Minibinder design against a NIPSNAP family containing protein

Target, NIPSNAP family containing protein: MRVFQLRTYTLKTPEAAAQYAEIWYAHITSLKAFHIQTHGVFQPLAHERQVIALVSYPENADVPALGAAYMSSDAFRADMAGFDIAMIEKVEETLLGALPASPLQ

Starting design: SVEDKLRKIRMMIGMIMSTKGELERMIEEGEDEEDIEEEAEELRRLIRKLKEAIEELEEELQQ

The predicted pose of the binder on its target:
């Protein structure tokens, strides 16, 4: 049973949010090498400065350790090339277990 | 919240670690001095940005 996580990135400007949304084309691929699946990437219709991603981890993953390994990887650094990482204002995370009714399992 | 800003800082630290690793590799392999200096400047830039992020965290702690 995979562990899901909702990630909400708040960017300092709508322009930075648009730039970061474009980076998620690369993140979707680079995350796969770490066995992290992306199930969706969204922008709240009422919040122009946010990007929301729903991801999942292998059942027995050490989520903090796996996240740290990804963020210190050459792939992550390459994904972020040309983007000012300081434009990320904050990152919210919520770990989730899929309920039996969920289409995502 | 303070935790949300700490997660941002964790991302920045990851970038710093990767950039430091690349700089170390370039020095060990004897790459051009100009290229090494460019990478060193990128590392300094990231450290300055990390300092700014820490100041933002400190401001939140005062509220």
């Amino acid at each position: 049973m995979r562990v899901f996580q909702l990630r909400t990135y708040t960017l300092k400007t709508p322009e930075a949010a648009a730039q970061y949304a474009e980076i998620w084309y690369a993140h979707i691929t680079s995350l796969k090498a770490f066995h992290i699946q992306t199930h969706g990437v969204f922008q709240p219709l009422a919040h122009e400065r946010q990007v929301i991603a729903l991801v999942s981890y292998p059942e027995n993953a050490d989520v903090p350790a796996l996240g740290a390994a990804y963020m210190s990887s050459d792939a992550f650094r390459a994904d972020m090339a040309g983007f000012d990482i300081a434009m990320i204002e904050k990152v919210e995370e919520t770990l989730l277990g899929a309920l039996p009714a969920s289409p995502l399992q | 919240s303070v935790e949300d800003k700490l997660r941002k800082i964790r991302m920045m630290i990851g970038m710093i670690m990767s950039t430091k690793g690349e700089l170390e590799r370039m020095i060990e392999e004897g790459e051009d001095e100009e290229d090494i200096e460019e990478e060193a400047e990128e590392l300094r830039r990231l450290i300055r940005k990390l300092k700014e992020a820490i100041e933002e965290l400190e401001e939140e702690l005062q509220q």

All structures and outcomes described here are computed predictions, not experimental measurements.

Round 1. E39->M and E56->D alter the binder's second helix, where E39 forms a salt bridge with target R77 and E56 with target K12. As for this pair, the binder ends up with about the same predicted binding. Neither new residue keeps a steady contact, while binder S18 gains a hydrogen bond to the backbone of target S73. The bridges seem dispensable, perhaps because water competes for the charges. Only improvements carry forward, so the start remains the working design.

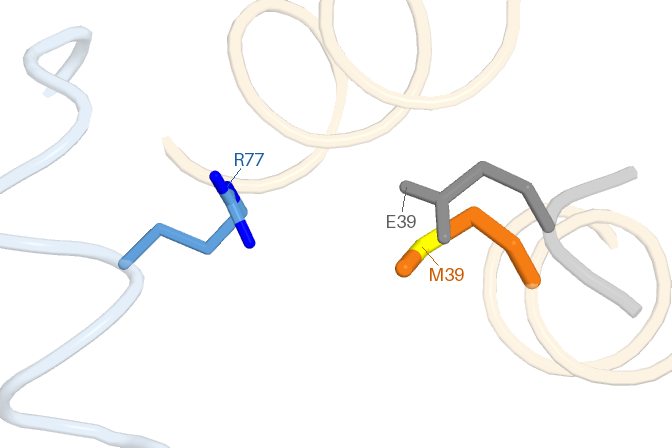
E39->M near target R77, with the old side chain in gray, the new one in orange and target residues in blue. In every panel, a dashed line is a polar contact in that particular model; the description keeps to bonds found in a majority of the models.

Round 2. D4->F, M11->L and T19->D fall in the first helix. D4 lies against target strand residues K90, V91 and E92, with a backbone-to-backbone hydrogen bond to V91. M11 nestles among target Y9, M71, F76 and I88, and T19 grazes target R77. The modelled interaction loses a great deal of strength against the working design. The variant cannot be placed reliably. Branched leucine may fit the hydrophobic pocket less well than flexible methionine, but any of the mutations could be responsible.

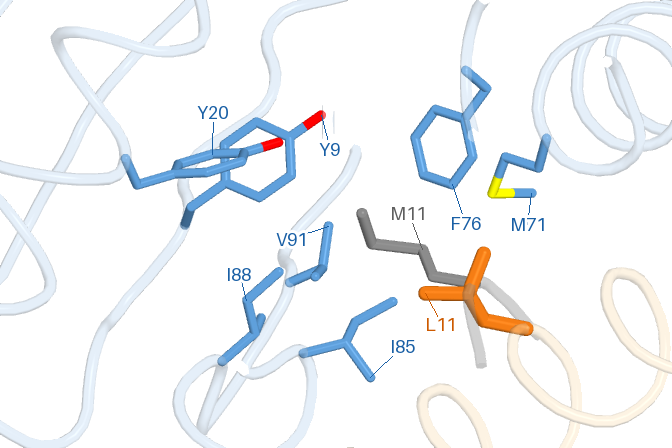
M11->L among target Y9, M71, F76 and I88.

Round 3. R7->Y and E39->S replace charged residues. Binder R7 rests on target V91 and E93, bonding to the backbone of the former and pairing with the charge of the latter, while E39 pairs with target R77. The change seems to hurt predicted binding badly, and no dependable arrangement emerges. Since round 1 tolerates losing E39, the bulky ring at position 7 is the likelier cause.

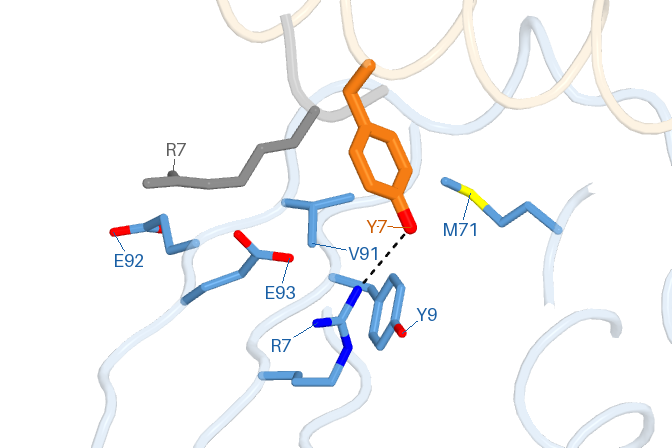
Binder R7->Y beside target Y9, V91 and E93.

Round 4. D4->E lengthens the acid beside target K90 to E92, and M15->L changes the residue lying on target F76, R77 and M80. After these mutations, the binder is expected to bind as before. E4 adds a salt bridge to target K90 and L15 also reaches target I85, but binder R10 leaves target M71 and S18 loses its hydrogen bond to target D74. Gains and losses may cancel, and neither mutation is kept.

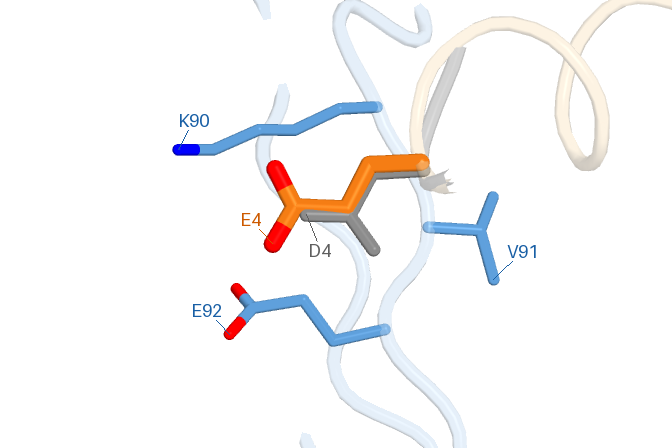
D4->E alongside target K90, V91 and E92.

Round 5. D4->N, K8->N and G14->L come together. D4 sits on the target strand, K8 touches target A86, I88 and E89 and bonds to the backbones of A86 and I88, and G14 skims target M71 and S72. The binder ends up with weaker predicted binding. N4 touches only target K90, N8 meets target I85 and keeps the I88 bond, and L14 adds nothing. Binder R7 also loses some of its strand contacts, suggesting that this end of the helix loosens.

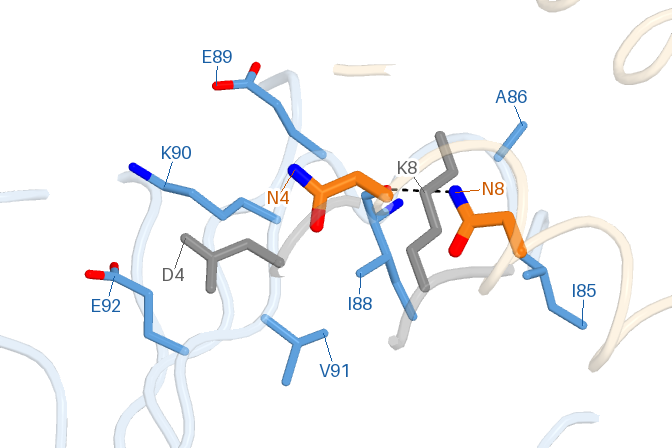
K8->N and D4->N with target A86, I88, K90 and V91.

Round 6. D4->Y puts a ring at the contact with target K90 to E92, and M15->V shortens the side chain on target F76, R77 and M80. The computed interaction is far weaker than the working design's, with no trustworthy placement to inspect. Valine has less reach and suits helices poorly, and position 4 loses its acid, so either could contribute.

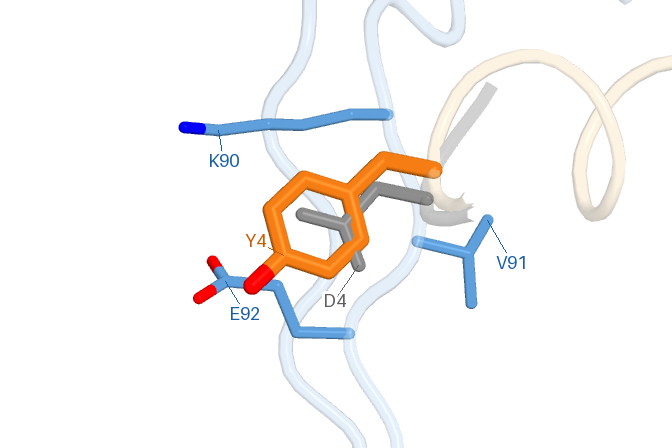
D4->Y next to target K90, V91 and E92.

Round 7. R10->Y and S18->H introduce rings where R10 leans on target M71 and S18 touches target R77 and hydrogen-bonds to D74. In the prediction, this seems to hurt binding severely. Y10 only brushes M71, whereas H18 keeps the D74 bond and spreads onto target S72 and S73. Binder M15 loses target R77, and binder E22 comes close to the like-charged D74. That repulsion may contribute, but the contacts hardly explain so large a drop.

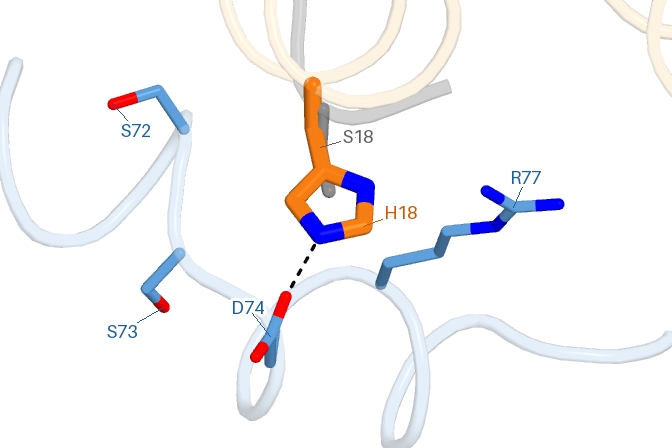
S18->H with target S72, S73, D74 and R77.

Round 8. R10->W, G14->S and T19->I face the target's helical region, where R10 touches M71, G14 skims M71 and S72, and T19 grazes R77. After these mutations, the binder is predicted to bind more loosely. S14 and I19 settle against their neighbours, but W10 finds no lasting partner, and binder S18 trades target D74 and R77 for S72. Added bulk may nudge the helix out of place.

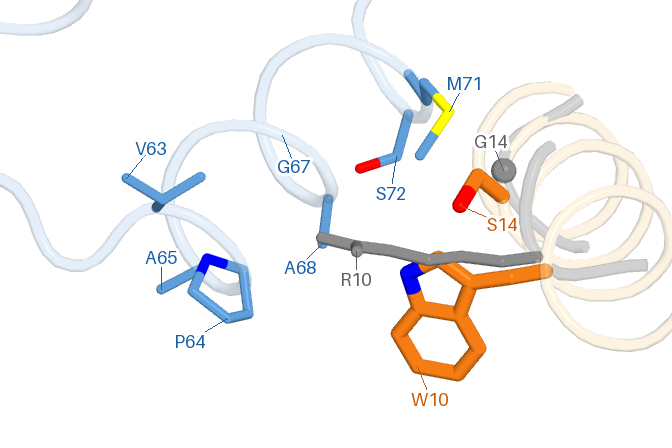
G14->S and R10->W near target A68, M71 and S72.

Round 9. D4->S shortens the residue on target K90 to E92, while E28->R and E34->R reverse charges that have no steady target contact. As for this set, the binder ends up worse in computed binding. S4 keeps K90 and the backbone bond but stops packing against V91 and E92. The arginines stay clear of the target, so position 4 is the likelier cause, although the shift in overall charge could matter.

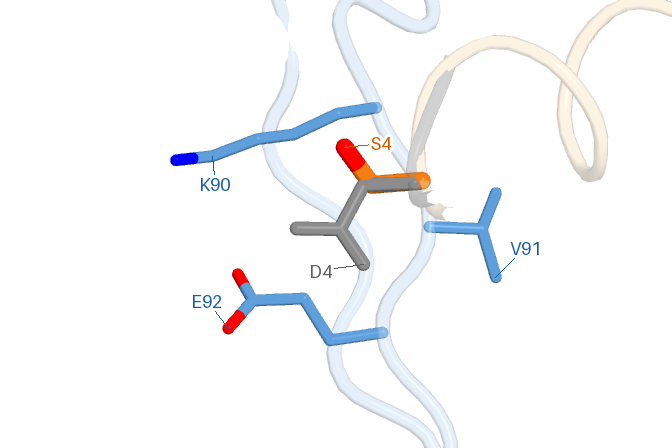
D4->S beside target K90, V91 and E92.

Round 10. R10->E and E56->R reverse the charges of residues that meet target M71 and K12 respectively, and G14->S adds a side chain near target M71 and S72. The modelled interaction loses much of its strength, and the binder has no well-defined position. Repulsion is plausible, since R56 would face target K12 and E10 could lie near target E93, but the effects cannot be separated.

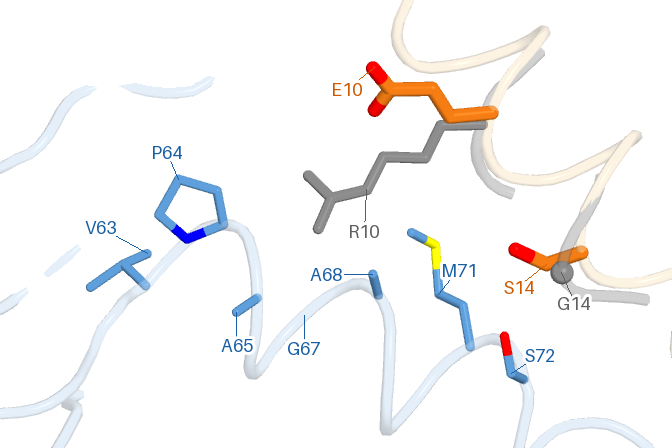
G14->S and R10->E near target A68, M71 and S72.

Round 11. M12->V, M15->F and S18->R rework the middle of the first helix. M12 covers target I85 and A86, M15 lies on target F76, R77 and M80, and S18 meets target D74 and R77. The combination seems very damaging to predicted binding, and no reliable complex results. A rigid ring may crowd the methionine's site, and R18 may repel target R77.

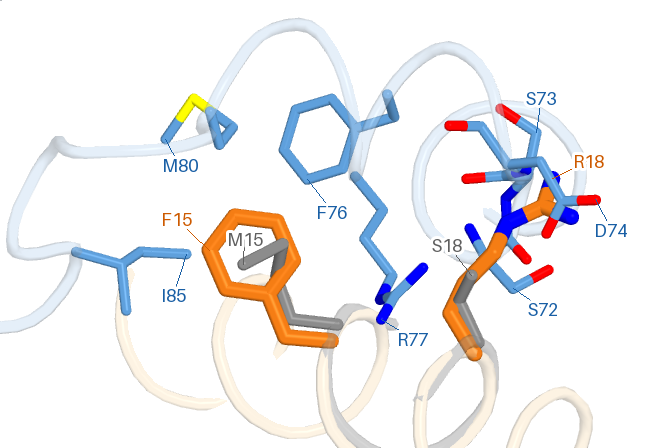
M15->F and S18->R, overlaid on the earlier design's pose, with target D74, F76, R77 and M80.

Round 12. M12->I, R45->K and K49->D surround target D84 to A86. M12 touches I85 and A86, K49 touches A86 and pairs with D84, and R45 has no steady partner. After these mutations, the binder is predicted to bind tighter, and the variant becomes the working design. K45 takes over the D84 salt bridge, while I12 and D49 rest on I85. Binder K8 slips off target E89, and R10 off target M71. The relocated bridge and altered packing may outweigh the repulsion between D49 and target D84, though no single mutation can be credited.

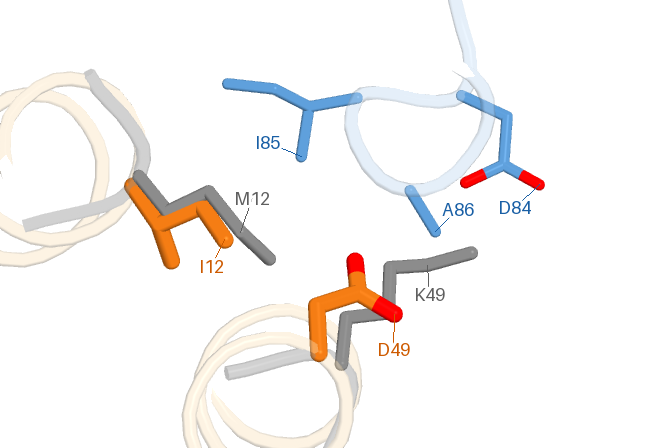
K49->D and M12->I around target D84, I85 and A86.

Round 13. K8->F, S18->D and K45->T change, respectively, the residue bonded to the backbones of target A86 and I88, a neighbour of target R77, and the new partner of target D84. The binder ends up far worse in predicted binding, with its placement uncertain. Phenylalanine's side chain cannot donate hydrogen bonds and threonine cannot form a salt bridge, so losing either lysine could be costly.

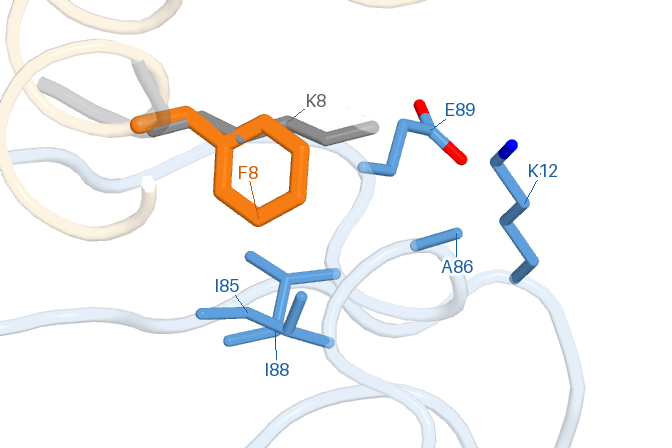
K8->F, overlaid on the earlier design's pose, with target K12, A86, I88 and E89.

Round 14. K8->R keeps the charge beside target A86 and I88, while R10->L and G14->A replace residues that only brush target M71 and, for G14, S72. The computed interaction loses strength against the working design. R8 retains the backbone bonds and reaches target E89, A14 meets M71, and L10 has no steady contact. These contacts do not explain the decline, though the missing charge at position 10 or crowding at 14 might.

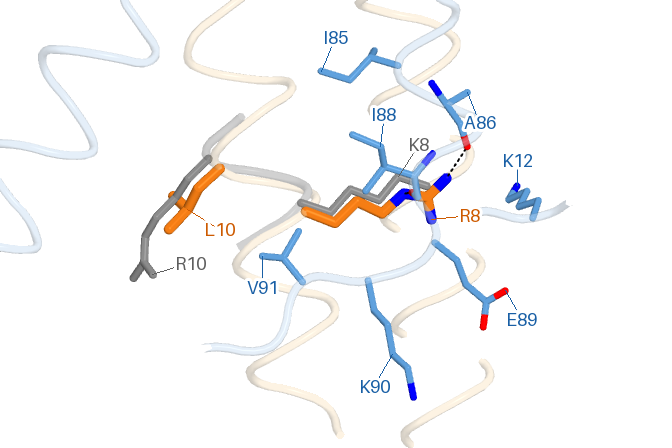
K8->R and R10->L with target A86, I88 and E89.

Round 15. R10->K and E39->D preserve charge where R10 grazes target M71 and E39 pairs with target R77. This seems not to matter for predicted binding, and the working design stays. K10 still grazes M71 and the shorter D39 still reaches R77, suggesting that exact side-chain length is unimportant here.

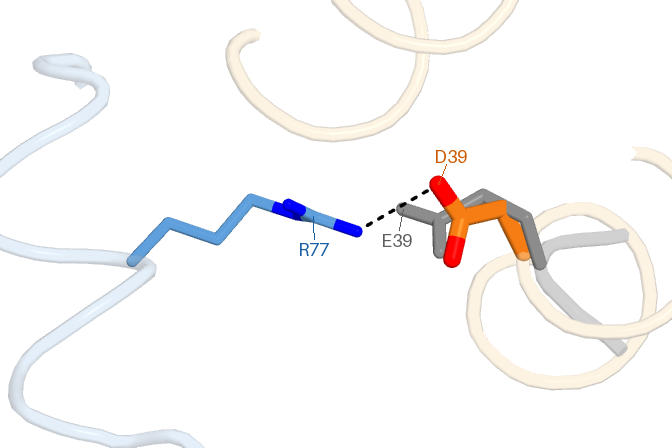
E39->D opposite target R77.

Round 16. I12->M restores a methionine on target I85, M15->L alters the contact with target F76, R77 and M80, and D49->Y replaces the acid beside target D84 and I85. After these mutations, the binder is expected to bind more loosely. M12 and L15 touch I85, and Y49 hydrogen-bonds to D84, but binder K45 loses its salt bridge there and K8 its bond to target A86. Since round 4 tolerates L15, tyrosine displacing the lysine is a plausible reason, as is the loss of I12.

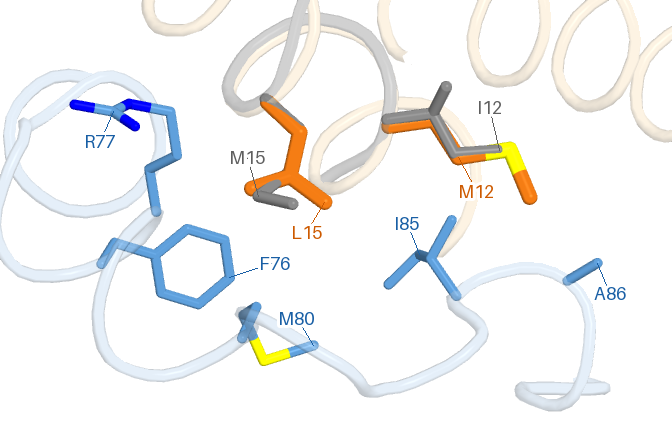
M15->L and I12->M against target F76, R77, M80 and I85.

Round 17. D4->T and R7->K change the residues lying along target K90 to E93, each hydrogen-bonded to the V91 backbone. As for this pair, the binder ends up with poorer modelled binding. The packing survives, and K7 and binder R10 pair with target E93, but the V91 bonds disappear, as does the bond from binder K8 to target A86. Threonine, uncharged and branched near the backbone, may anchor the helix less well.

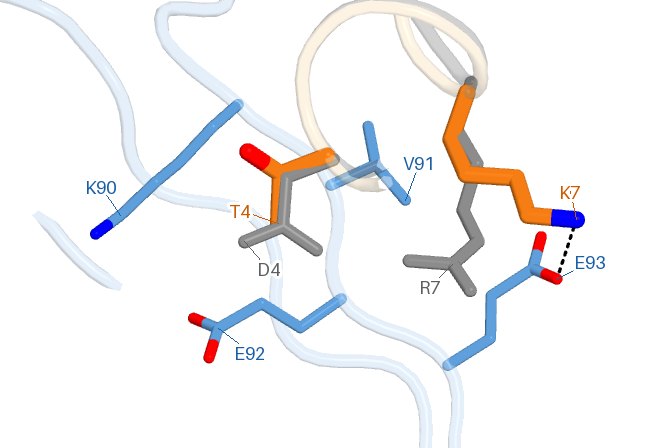
D4->T and R7->K along target K90, V91, E92 and E93.

Round 18. D4->E extends the acid on target K90 to E92, and R7->A trims the side chain that bonds to target V91 and pairs with E93. The predicted interaction gains strength over the working design, and both mutations are kept. E4 retains the V91 backbone bond and bridges to K90, while A7 still touches V91 and E93. Binder R10 now pairs with E93, and binder K5 bonds to the backbone of target E89, although K8 loses its bond to target A86. Because E4 brings no net gain in round 4, the benefit may depend on A7 or on the rest of the sequence.

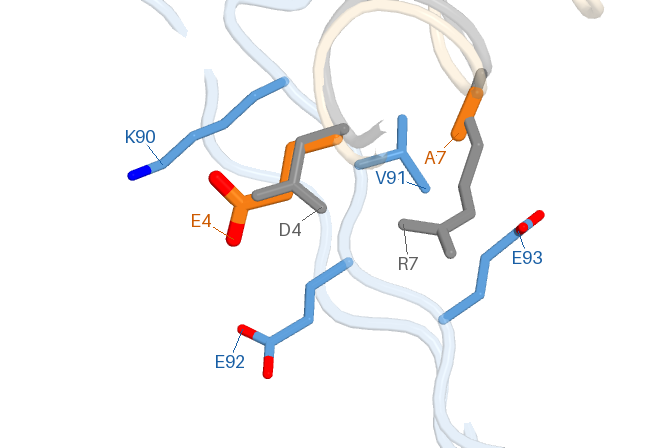
D4->E and R7->A along target K90, V91, E92 and E93.

The best design is the round 18 variant, carrying D4->E, R7->A, M12->I, R45->K and K49->D. It is predicted to bind far better than the start, with a confidently modelled interface.

Final design: SVEEKLAKIRMIIGMIMSTKGELERMIEEGEDEEDIEEEAEELRKLIRDLKEAIEELEEELQQ

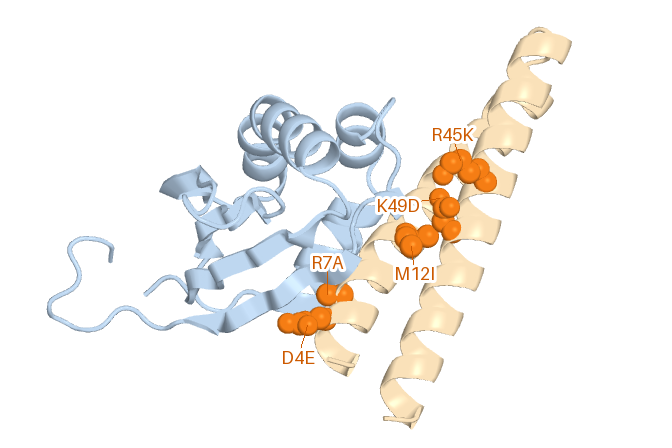
The whole final complex, with the target in pale blue, the binder in pale orange and side chains that differ from the start as orange spheres.

The predictions favor a first helix with a hydrophobic centre: M11 among target Y9, M71, F76 and I88, I12 on target I85, and M15 on target F76, R77 and M80. Leucine can be tolerated at 15, whereas variants with valine or phenylalanine there, or leucine at 11, fare far worse.

Along the target strand, they favor an acid at binder position 4, with glutamate able to reach target K90. Position 7 can be small when binder R10 pairs with target E93, and lysine at 8 bonds to the backbone of target I88. On the second helix, K45 paired with target D84 belongs to the favored combination with I12 and D49, while the salt bridges from binder positions 39 and 56 appear optional.

The predictions argue against uncharged residues at binder position 4, aromatic rings at 4, 7, 8, 10 or 49, losing the positive charge at 10, and enlarging G14 or S18. Every round changes several residues at once, so these preferences are inferences from combinations, and the mutations that improve predicted binding together are best carried together.